The binder covered a stretch of an Imm8 family immunity protein from Streptosporangiaceae that combined exposed strands with loops rich in acidic and aromatic side chains. The binder itself was a helical minibinder of 91 residues.

Target sequence: MRAEVKGFHSPDLAWGMEIPSGDCFGIVLQIFIGPIGGDGEESFDVLICTPDYLQKQVRESGIVDGRHHLIIDTFDHQKIEYYIQKRVASIESETWDRLAEKLGRIGLWEYEDYED

Starting binder sequence: MTKEELKEKLKKEVKKSLENRPSKENKKPDTAVNVALIVLRRLIKELGSENVEIQRKINKQYIKAKKEAKKFKTVDELIDYMLDWFVKLVL

Backbone model:
């Protein structure tokens, strides 16, 4: 089983149309990923941030785990999307649950450690 | 088409998309917000109406619905909340 990106969304800006202001930013990107050629998708979230923003997080909280951060210099929708799509395309597994666990290396899966 | 007719059509699409999700553990209330977002964005793109202002309005409603998702007793109520807002936006 292989996956594909079905869409990108950000609650923090109009993804594809806006770029963040300034040199110090962090925005959430929701990556909607589902089975290749199939219906349905689930979210895998990343924080897209600059090194200065990451330093600010560390100063405020003391420790940042760093998981699911995509650290960039210059904001470029196409470069970010291409990088993510390449990473998603390189992953294969037998079942969706195993595939989603591997995709969890890229972004926070909405069902990671979820219990009913 | 009336607001009620559009809402019922979109609600059927959201429920179908929830059933087609790869995971079977779809009991998290805020999952319905993600599915509704995807359905609404697809519709706006198909209508050729996508722009920065509309996306910002959807983002505001998405954030609000995610924060309030636990306050709803059922997934249906949360879907209704999202769709009631949306049909007022486009009609």
């Amino acid at each position: 089983m292989r996956a594909e990106v079905k869409g990108f969304h950000s609650p923090d800006l109009a993804w594809g149309m806006e770029i963040p202001s300034g040199d110090c930013f962090g925005i959430v990107l929701q990556i909607f990923i589902g089975p290749i050629g199939g219906d349905g998708e689930e979210s895998f979230d990343v924080l897209i941030c600059t090194p200065d923003y990451l330093q600010k997080q560390v100063r405020e909280s003391g420790i940042v785990d760093g998981r699911h951060h995509l650290i960039i210099d210059t904001f470029d929708h196409q470069k970010i999307e291409y990088y993510i799509q390449k990473r998603v395309a390189s992953i294969e597994s037998e079942t969706w649950d195993r595939l989603a666990e591997k995709l969890g290396r890229i972004g926070l899966w909405e069902y990671e450690d979820y219990e009913d | 088409m009336t607001k009620e007719e559009l809402k019922e059509k979109l609600k059927k699409e959201v429920k179908k998309s929830l059933e087609n999700r790869p995971s079977k553990e779809n009991k998290k209330p805020d999952t319905a917000v993600n599915v509704a977002l995807i359905v609404l964005r697809r519709l706006i793109k198909e209508l050729g109406s996508e722009n920065v202002e509309i996306q910002r309005k959807i983002n505001k409603q998405y954030i609000k619905a995610k924060k309030e998702a636990k306050k709803f007793k059922t997934v249906d109520e949360l879907i209704d909340y999202m769709l009631d807002w949306f049909v007022k936006l486009v009609l």

The binder's first helix and the loop after it met the target around Glu42, Trp96 and Tyr111. Its second helix crossed the target's Phe32, and its third lay along the segment from His9 to Glu18. All structures and binding outcomes here came from computation, not experiment. Each variant was built on the best design so far, the incumbent, and compared with it. Mutations always refer to the binder.

## Variant 1: S23A/K27M/R42K

Incorporating S23A/K27M/R42K was predicted to reduce affinity sharply. The binder's loop residue Ser23 had hydrogen-bonded to the target's Glu42 and Trp96, whereas alanine, lacking a hydroxyl, only rested against Tyr111. Methionine at binder position 27 gave up a salt bridge to the target's Asp116, and lysine at position 42 failed to keep arginine's bridge to Glu41. Any of these polar losses could have contributed.

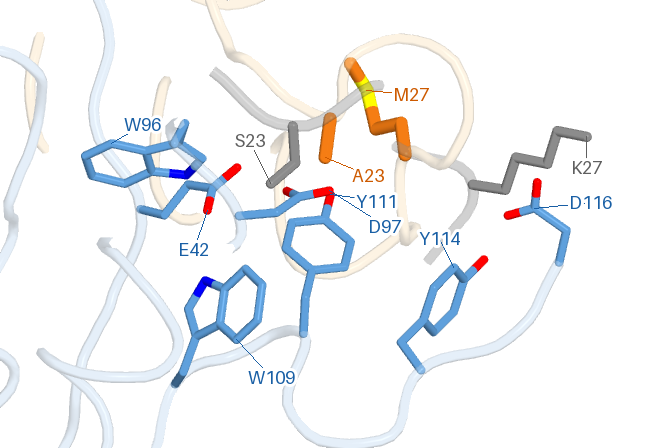
S23A and K27M near the target's Glu42, Trp96, Tyr111 and Asp116, with old side chains in gray, new ones in orange and target residues in blue. These views use one predicted model apiece and draw its polar contacts as dashes; some don't hold up in repeat predictions, and the text doesn't count them.

## Variant 2: T31E

T31E was likely a wash for predicted affinity. Thr31, in the binder's second helix, had hydrogen-bonded to the target's Glu110 and Tyr111. Glutamate kept the bond to Tyr111 and also lay against that residue, but lost Glu110, while the binder's Lys27 lost its salt bridge to Asp116. Gains and losses may have cancelled, and the starting design remained the incumbent.

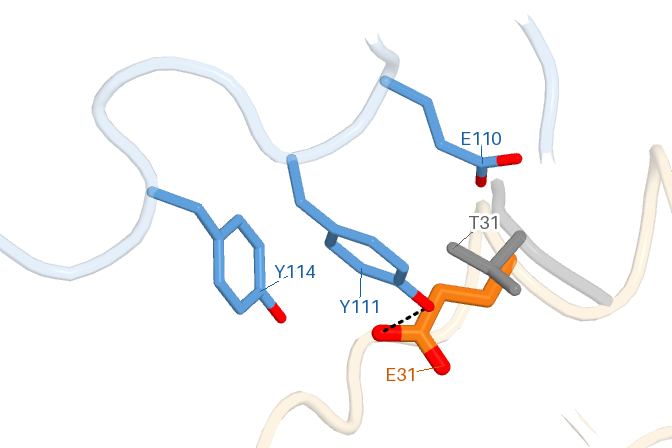
T31E beside the target's Glu110, Tyr111 and Tyr114.

## Variant 3: P22D/N26L/N59R

Seemingly, the P22D/N26L/N59R variant's computed affinity was far lower than the incumbent's. It could not be placed reliably on the target, so only the old contacts offered clues. The binder's Pro22 had nestled among the target's Pro35, Gly40, Glu41, Glu42 and Trp96, an unpromising place for another negative charge. Binder Asn59, in the third helix, had hydrogen-bonded to His9 and the backbone of Ser10 and Leu13, a close fit that the longer arginine might not reproduce. Binder Asn26 had only grazed the target's Tyr111.

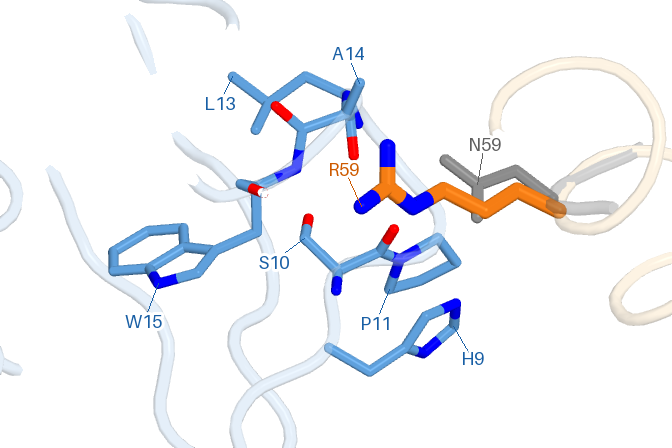
N59R near the target's His9, Ser10, Pro11 and Leu13, with the variant laid onto the earlier design's pose.

## Variant 4: R21Y/K28F/E50K

The R21Y/K28F/E50K mutations severely compromised predicted affinity, and the binder adopted a different pose. Its Arg21 had formed a salt bridge with the target's Glu110 and a hydrogen bond to the Glu41 backbone, but tyrosine ended up by His9, Ser10 and Ala14. Binder Phe28 lost lysine's contacts with Glu110, Tyr111 and Tyr114, and binder position 50 moved from Met17 to the backbone of Glu115. Removing positive charges from a loop facing acidic residues may have unseated it.

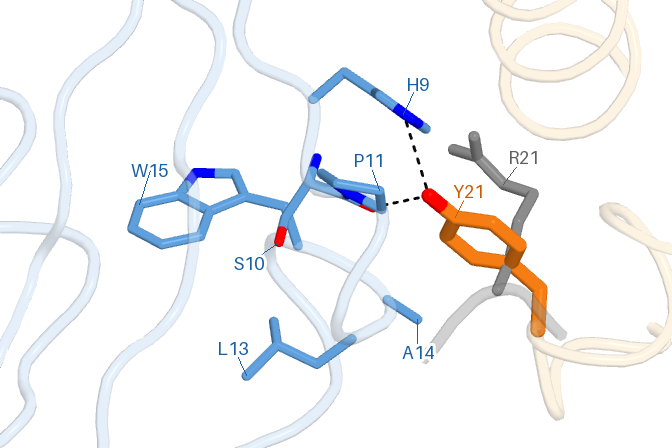
R21Y near the target's His9, Ser10 and Ala14, with the old binder laid onto the new pose.

## Variant 5: A36I

A36I was evaluated next, and the resulting binder was predicted to bind more tightly than the incumbent. Neither alanine nor isoleucine at this second-helix position made lasting contact with the target. Elsewhere, the binder's Lys28 gained contacts with the target's Glu115 backbone and Asp116, and binder Thr31 settled against Tyr111, although Arg21 lost its bonds to Glu41 and Glu110. The larger hydrophobic side chain may have adjusted the binder's own packing, but the contacts did not clearly explain the gain. A36I was carried forward.

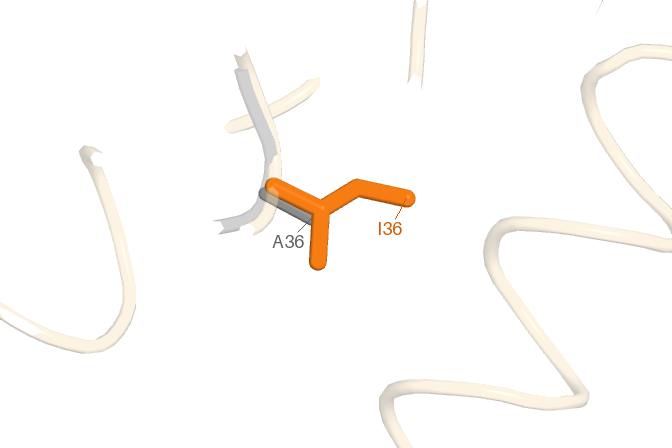
A36I, with no target residue close enough to be drawn.

## Variant 6: K27P

Incorporating K27P was not expected to alter affinity appreciably. In the new incumbent, the binder's Lys27 no longer held on to the target, so there was little to lose. Proline just brushed the target's Tyr114, which also gained contacts with binder Glu25 and the backbone of Asn26. The loop apparently tolerated a rigid residue here, but the mutation was not retained.

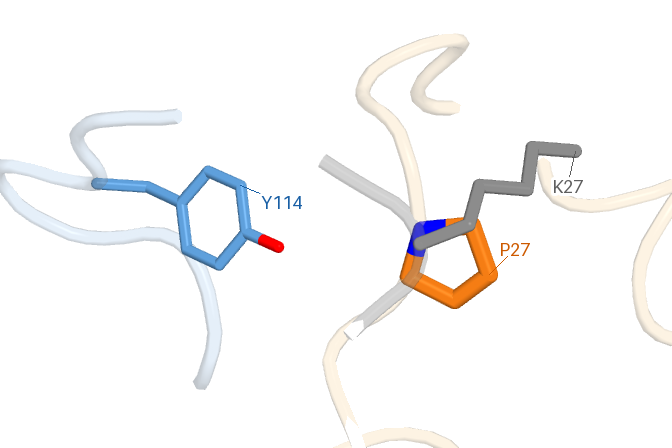
K27P beside the target's Tyr114.

## Variant 7: S17G/E25R/T31E

S17G/E25R/T31E was likely an improvement in predicted affinity. The binder's loop residue Glu25 had sat near the target's Asp97, like charge against like. Arginine instead formed salt bridges with Asp97 and Asp116 and lay against Tyr111 and Tyr114. Binder Glu31 kept threonine's packing with both tyrosines and added a hydrogen bond to Tyr114, though it came near the negative Asp116. Position 17, in the binder's first helix, had no steady contact before or after.

Binder Arg21 also recovered its bonds to the target's Glu41 and Glu110, while Ser23 lost its bond to Trp96. The charge reversal was the most plausible source of the gain, especially as T31E had been neutral in the starting design, but it was never tested alone. All three mutations entered the incumbent.

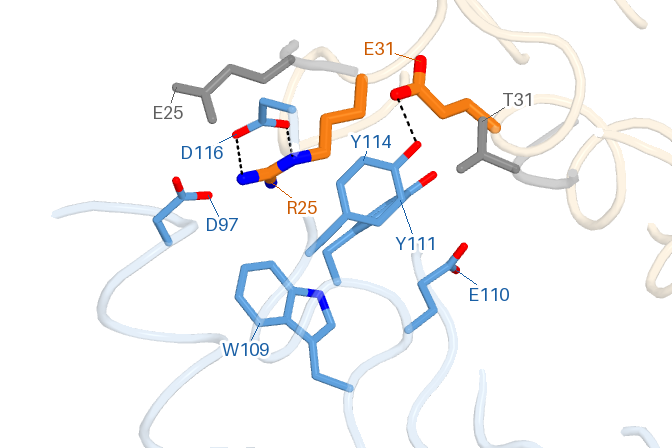
E25R and T31E among the target's Asp97, Tyr111, Tyr114 and Asp116.

## Variant 8: E31D/N34L/Q55E

The E31D/N34L/Q55E variant's modelled affinity appeared much lower than the incumbent's. The shorter aspartate at binder position 31 hydrogen-bonded to the target's Tyr111, but lost Tyr114 and sat near the like-charged Glu110. In the same helix, leucine at position 34 still touched the target's Phe32 but could not make asparagine's hydrogen bonds to Ser43 and Glu110. Binder Glu55 stayed against Ala14 and added Met17. The losses in the second helix seemed the likelier cause.

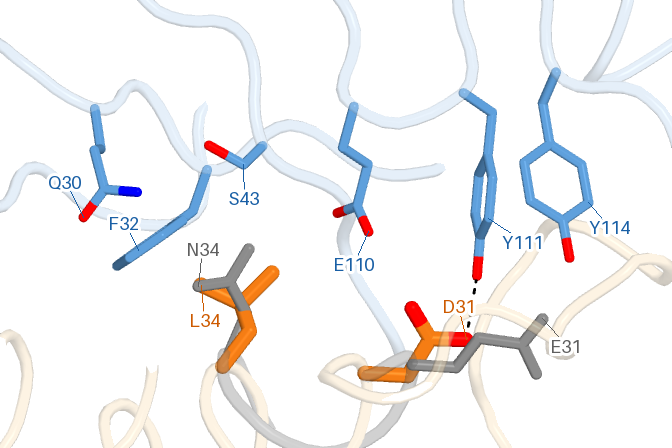
N34L and E31D near the target's Phe32, Ser43, Glu110, Tyr111 and Tyr114.

## Variant 9: R21L/P22M/E31R

The R21L/P22M/E31R mutations heavily compromised computed affinity. Leucine at binder position 21 made only glancing contact, without arginine's salt bridge to the target's Glu110 or its hydrogen bonds to Tyr111 and the Glu41 backbone. Binder Met22 touched the same residues as proline had, though it may have left the loop more flexible. Binder Arg31 kept Tyr111 but lost Tyr114 and formed no salt bridge, a reminder that a positive charge near acidic residues need not find a partner.

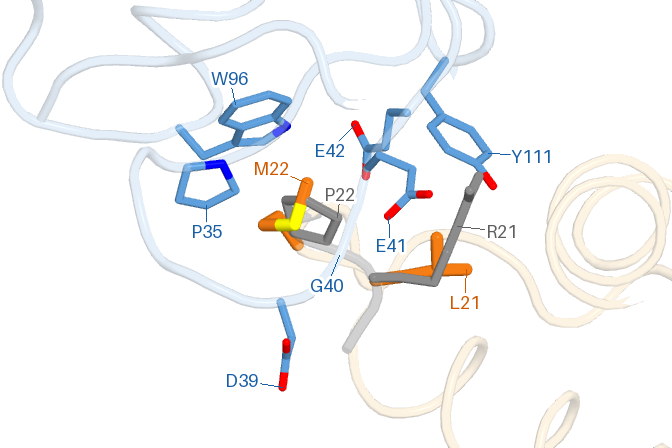
P22M and R21L near the target's Pro35, Glu41, Glu42, Trp96 and Tyr111.

## Variant 10: R21M/R41E/V52Q

With R21M/R41E/V52Q, the resulting protein was a looser predicted binder than the incumbent. Binder Met21 lay against the target's Glu42 and Tyr111, supplying arginine's flexible chain without its polar bonds. In the binder's second helix, Arg41 had hydrogen-bonded to the target's Phe8 backbone and leaned on His9, whereas glutamate scarcely reached His9. Binder Gln52 kept valine's contact with Glu18 but lost Met17. Each position gave something up, so the blame could not be assigned.

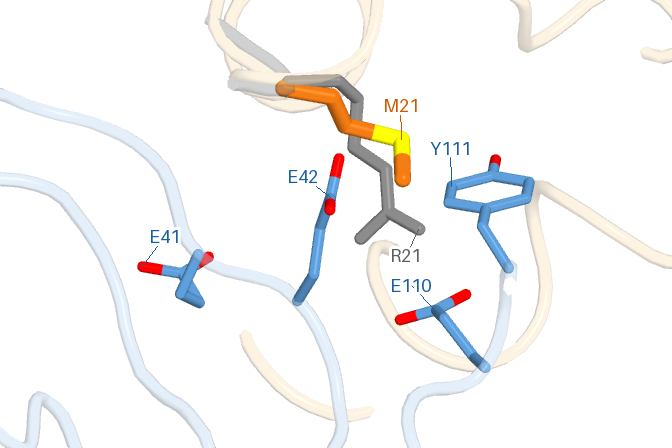
R21M near the target's Glu41, Glu42, Glu110 and Tyr111.

## Variant 11: I38R

Incorporating I38R was predicted to reduce affinity greatly. Ile38, in the binder's second helix, had rested on the target's Phe32 and Glu41. Arginine kept those contacts and added a salt bridge to Glu41 and hydrogen bonds to His9 and the Lys6 backbone. However, binder Arg21 lost its bond to the Glu41 backbone, and Lys28 lost its bonds to the backbone of Glu115 and Asp116. The new local contacts did not explain the outcome. Fitting a long, charged side chain beside Phe32 may have cost more than they repaid.

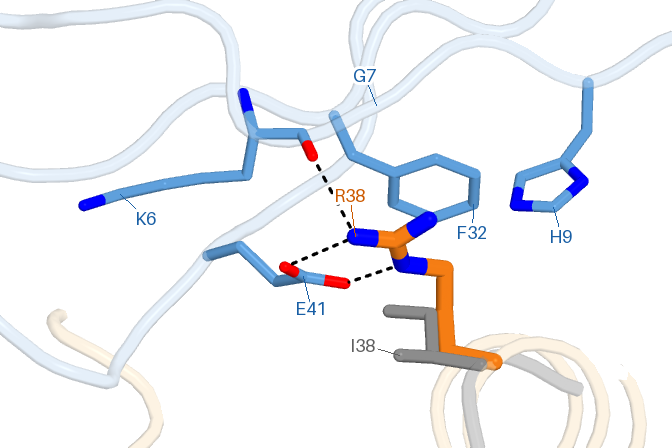
I38R among the target's Lys6, His9, Phe32 and Glu41.

## Variant 12: R21P

R21P was likely a major setback for predicted affinity. Proline made only faint contact with the target's Glu42, and arginine's bonds to Glu41, Glu110 and Tyr111 disappeared. The neighbouring binder Asn20 lost Asp39, and a new salt bridge from binder Lys27 to Glu110 did not compensate. Proline may also have distorted the loop, but the result agreed with the tyrosine, leucine and methionine variants in suggesting a need for arginine's reach and polar tip. R21P was the only replacement tested alone at this position.

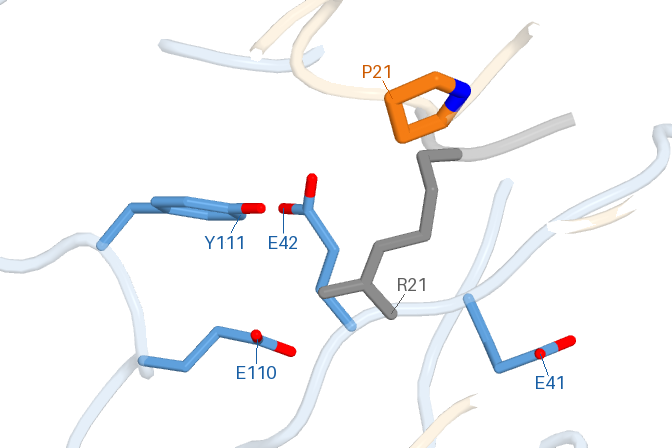
R21P near the target's Glu41, Glu42, Glu110 and Tyr111.

## Variant 13: S23E

Seemingly, the S23E variant's predicted affinity fell far below the incumbent's. The binder's Ser23 had held the target's Glu42 through both its backbone and its side chain. Glutamate lost both interactions and brought a negative charge near Asp97, while binder Arg25 traded its Asp116 salt bridge for one with Glu42. Together with the earlier alanine variant, this suggested that the site favored a small hydrogen-bond donor.

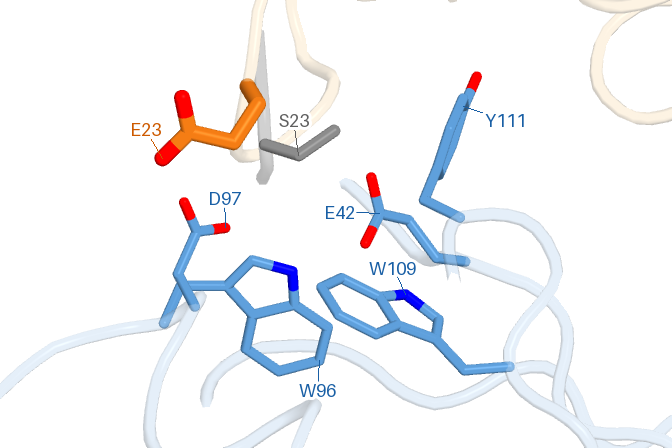
S23E near the target's Glu42, Trp96 and Asp97.

## Variant 14: N20Q/S23P/E31H

The N20Q/S23P/E31H mutations badly compromised modelled affinity. Binder Gln20 touched the target's Asp39 as asparagine had. Proline at binder position 23, with neither a backbone NH nor a hydroxyl to donate, lost the bonds to Glu42, and the adjacent Pro22 lost that partner too. Binder His31 kept Tyr111 but not Tyr114. The pattern again pointed to Ser23, although the other mutations could have contributed.

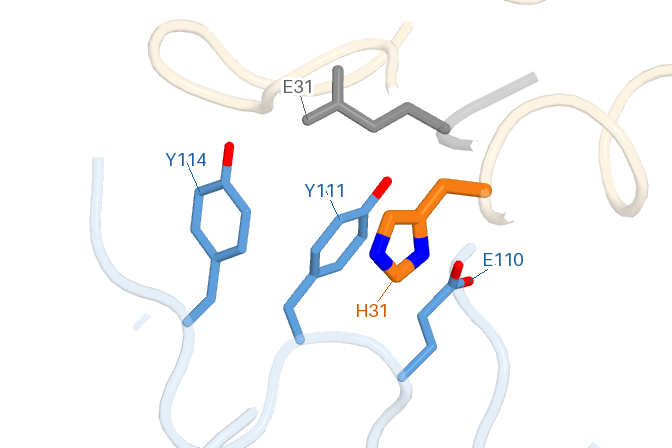
E31H beside the target's Glu110, Tyr111 and Tyr114.

## Variant 15: K28Q/N34L/Q55M

K28Q/N34L/Q55M was evaluated, and the result was predicted to be a much looser binder than the incumbent. Glutamine at binder position 28 did not keep lysine's hydrogen bonds to the backbone of the target's Glu115 and Asp116. Binder Leu34 again traded hydrogen bonds for simple packing, and Leu37 slipped off the target's Phe32. Binder Met55 touched Ala14 just as glutamine had. Both variants containing N34L fared poorly, which hinted at a polar preference there without isolating it.

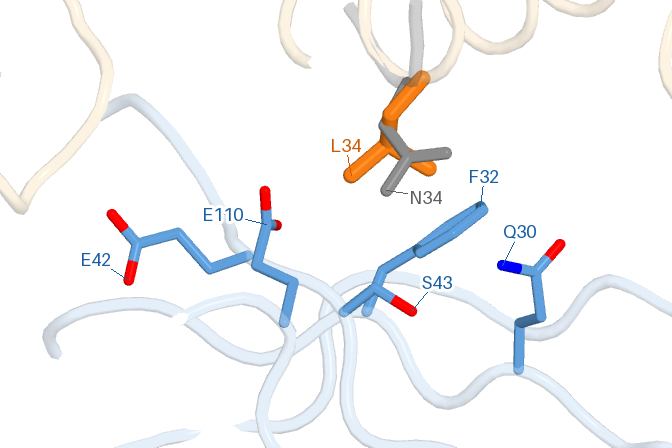
N34L near the target's Phe32, Glu42, Ser43 and Glu110.

## Variant 16: S23P/R25Y/E50A

Incorporating S23P/R25Y/E50A was expected to reduce affinity steeply. No dependable pose emerged, so the new contacts were unknown. Binder Pro23 could not donate serine's hydrogen bonds to the target's Glu42, and Tyr25 lacked the charge for salt bridges to Asp97 and Asp116. Alanine also removed most of the binder side chain that had touched the target's Met17. Weakening neighbouring loop anchors together may have left too little to orient the binder.

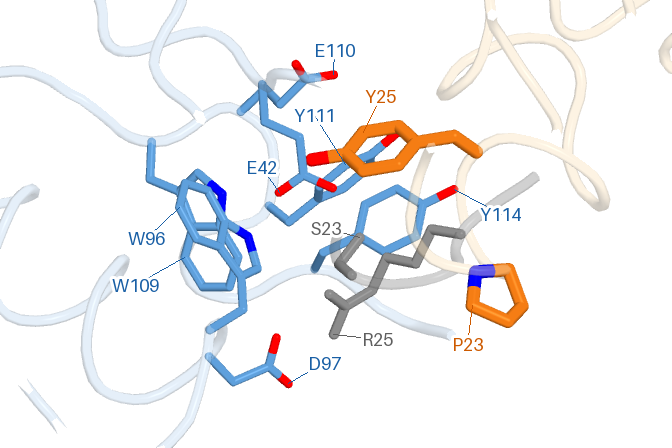
R25Y and S23P near the target's Glu42, Asp97, Tyr111 and Tyr114, with the variant laid onto the earlier design's pose.

## What the target wanted

The best design overall was variant 7, carrying S17G/E25R/T31E/A36I. It was predicted to bind far better than the starting design, with a confidently modelled interface.

Final binder sequence: MTKEELKEKLKKEVKKGLENRPSKRNKKPDEAVNVILIVLRRLIKELGSENVEIQRKINKQYIKAKKEAKKFKTVDELIDYMLDWFVKLVL

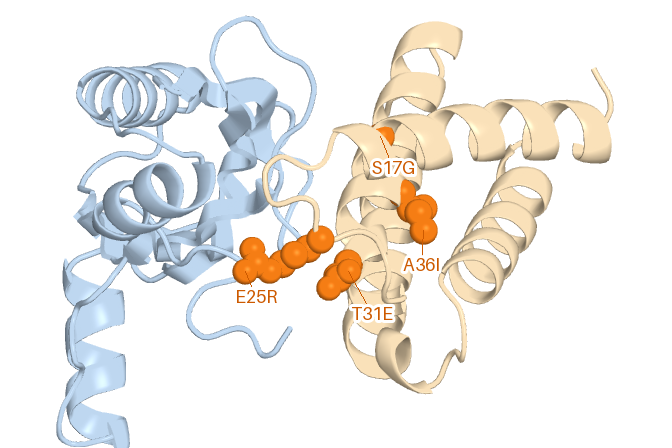
The whole final complex, with the target in pale blue, the binder in pale orange and side chains that differ from the start as orange spheres.

The predictions favored a binder loop that met the target's acidic patch with well-placed positive charges and hydrogen-bond donors. Binder Arg21 reached Glu110, the small Ser23 held Glu42, Arg25 bridged Asp97 and Asp116, and Lys28 bonded to the backbone of Glu115 and Asp116. Binder Pro22 sat against Trp96, while position 27 tolerated proline.

In the binder's second helix, the predictions favored glutamate or threonine at position 31 by the target's tyrosines, a polar Asn34 by Ser43, and a hydrophobic Ile38 alongside Leu37 on Phe32. Ile36 helped without lasting target contact. Binder Arg41, Asn59 and Tyr62 gathered around the target's His9, and Arg56 paired with Glu18, though none of these was tested alone.

The predictions argued most directly against proline at binder position 21, glutamate at 23 and arginine at 38. With less certainty, they also disfavored an acidic residue at 25 and swapping the polar anchors at 21, 23, 28 or 34 for side chains unable to keep their bonds.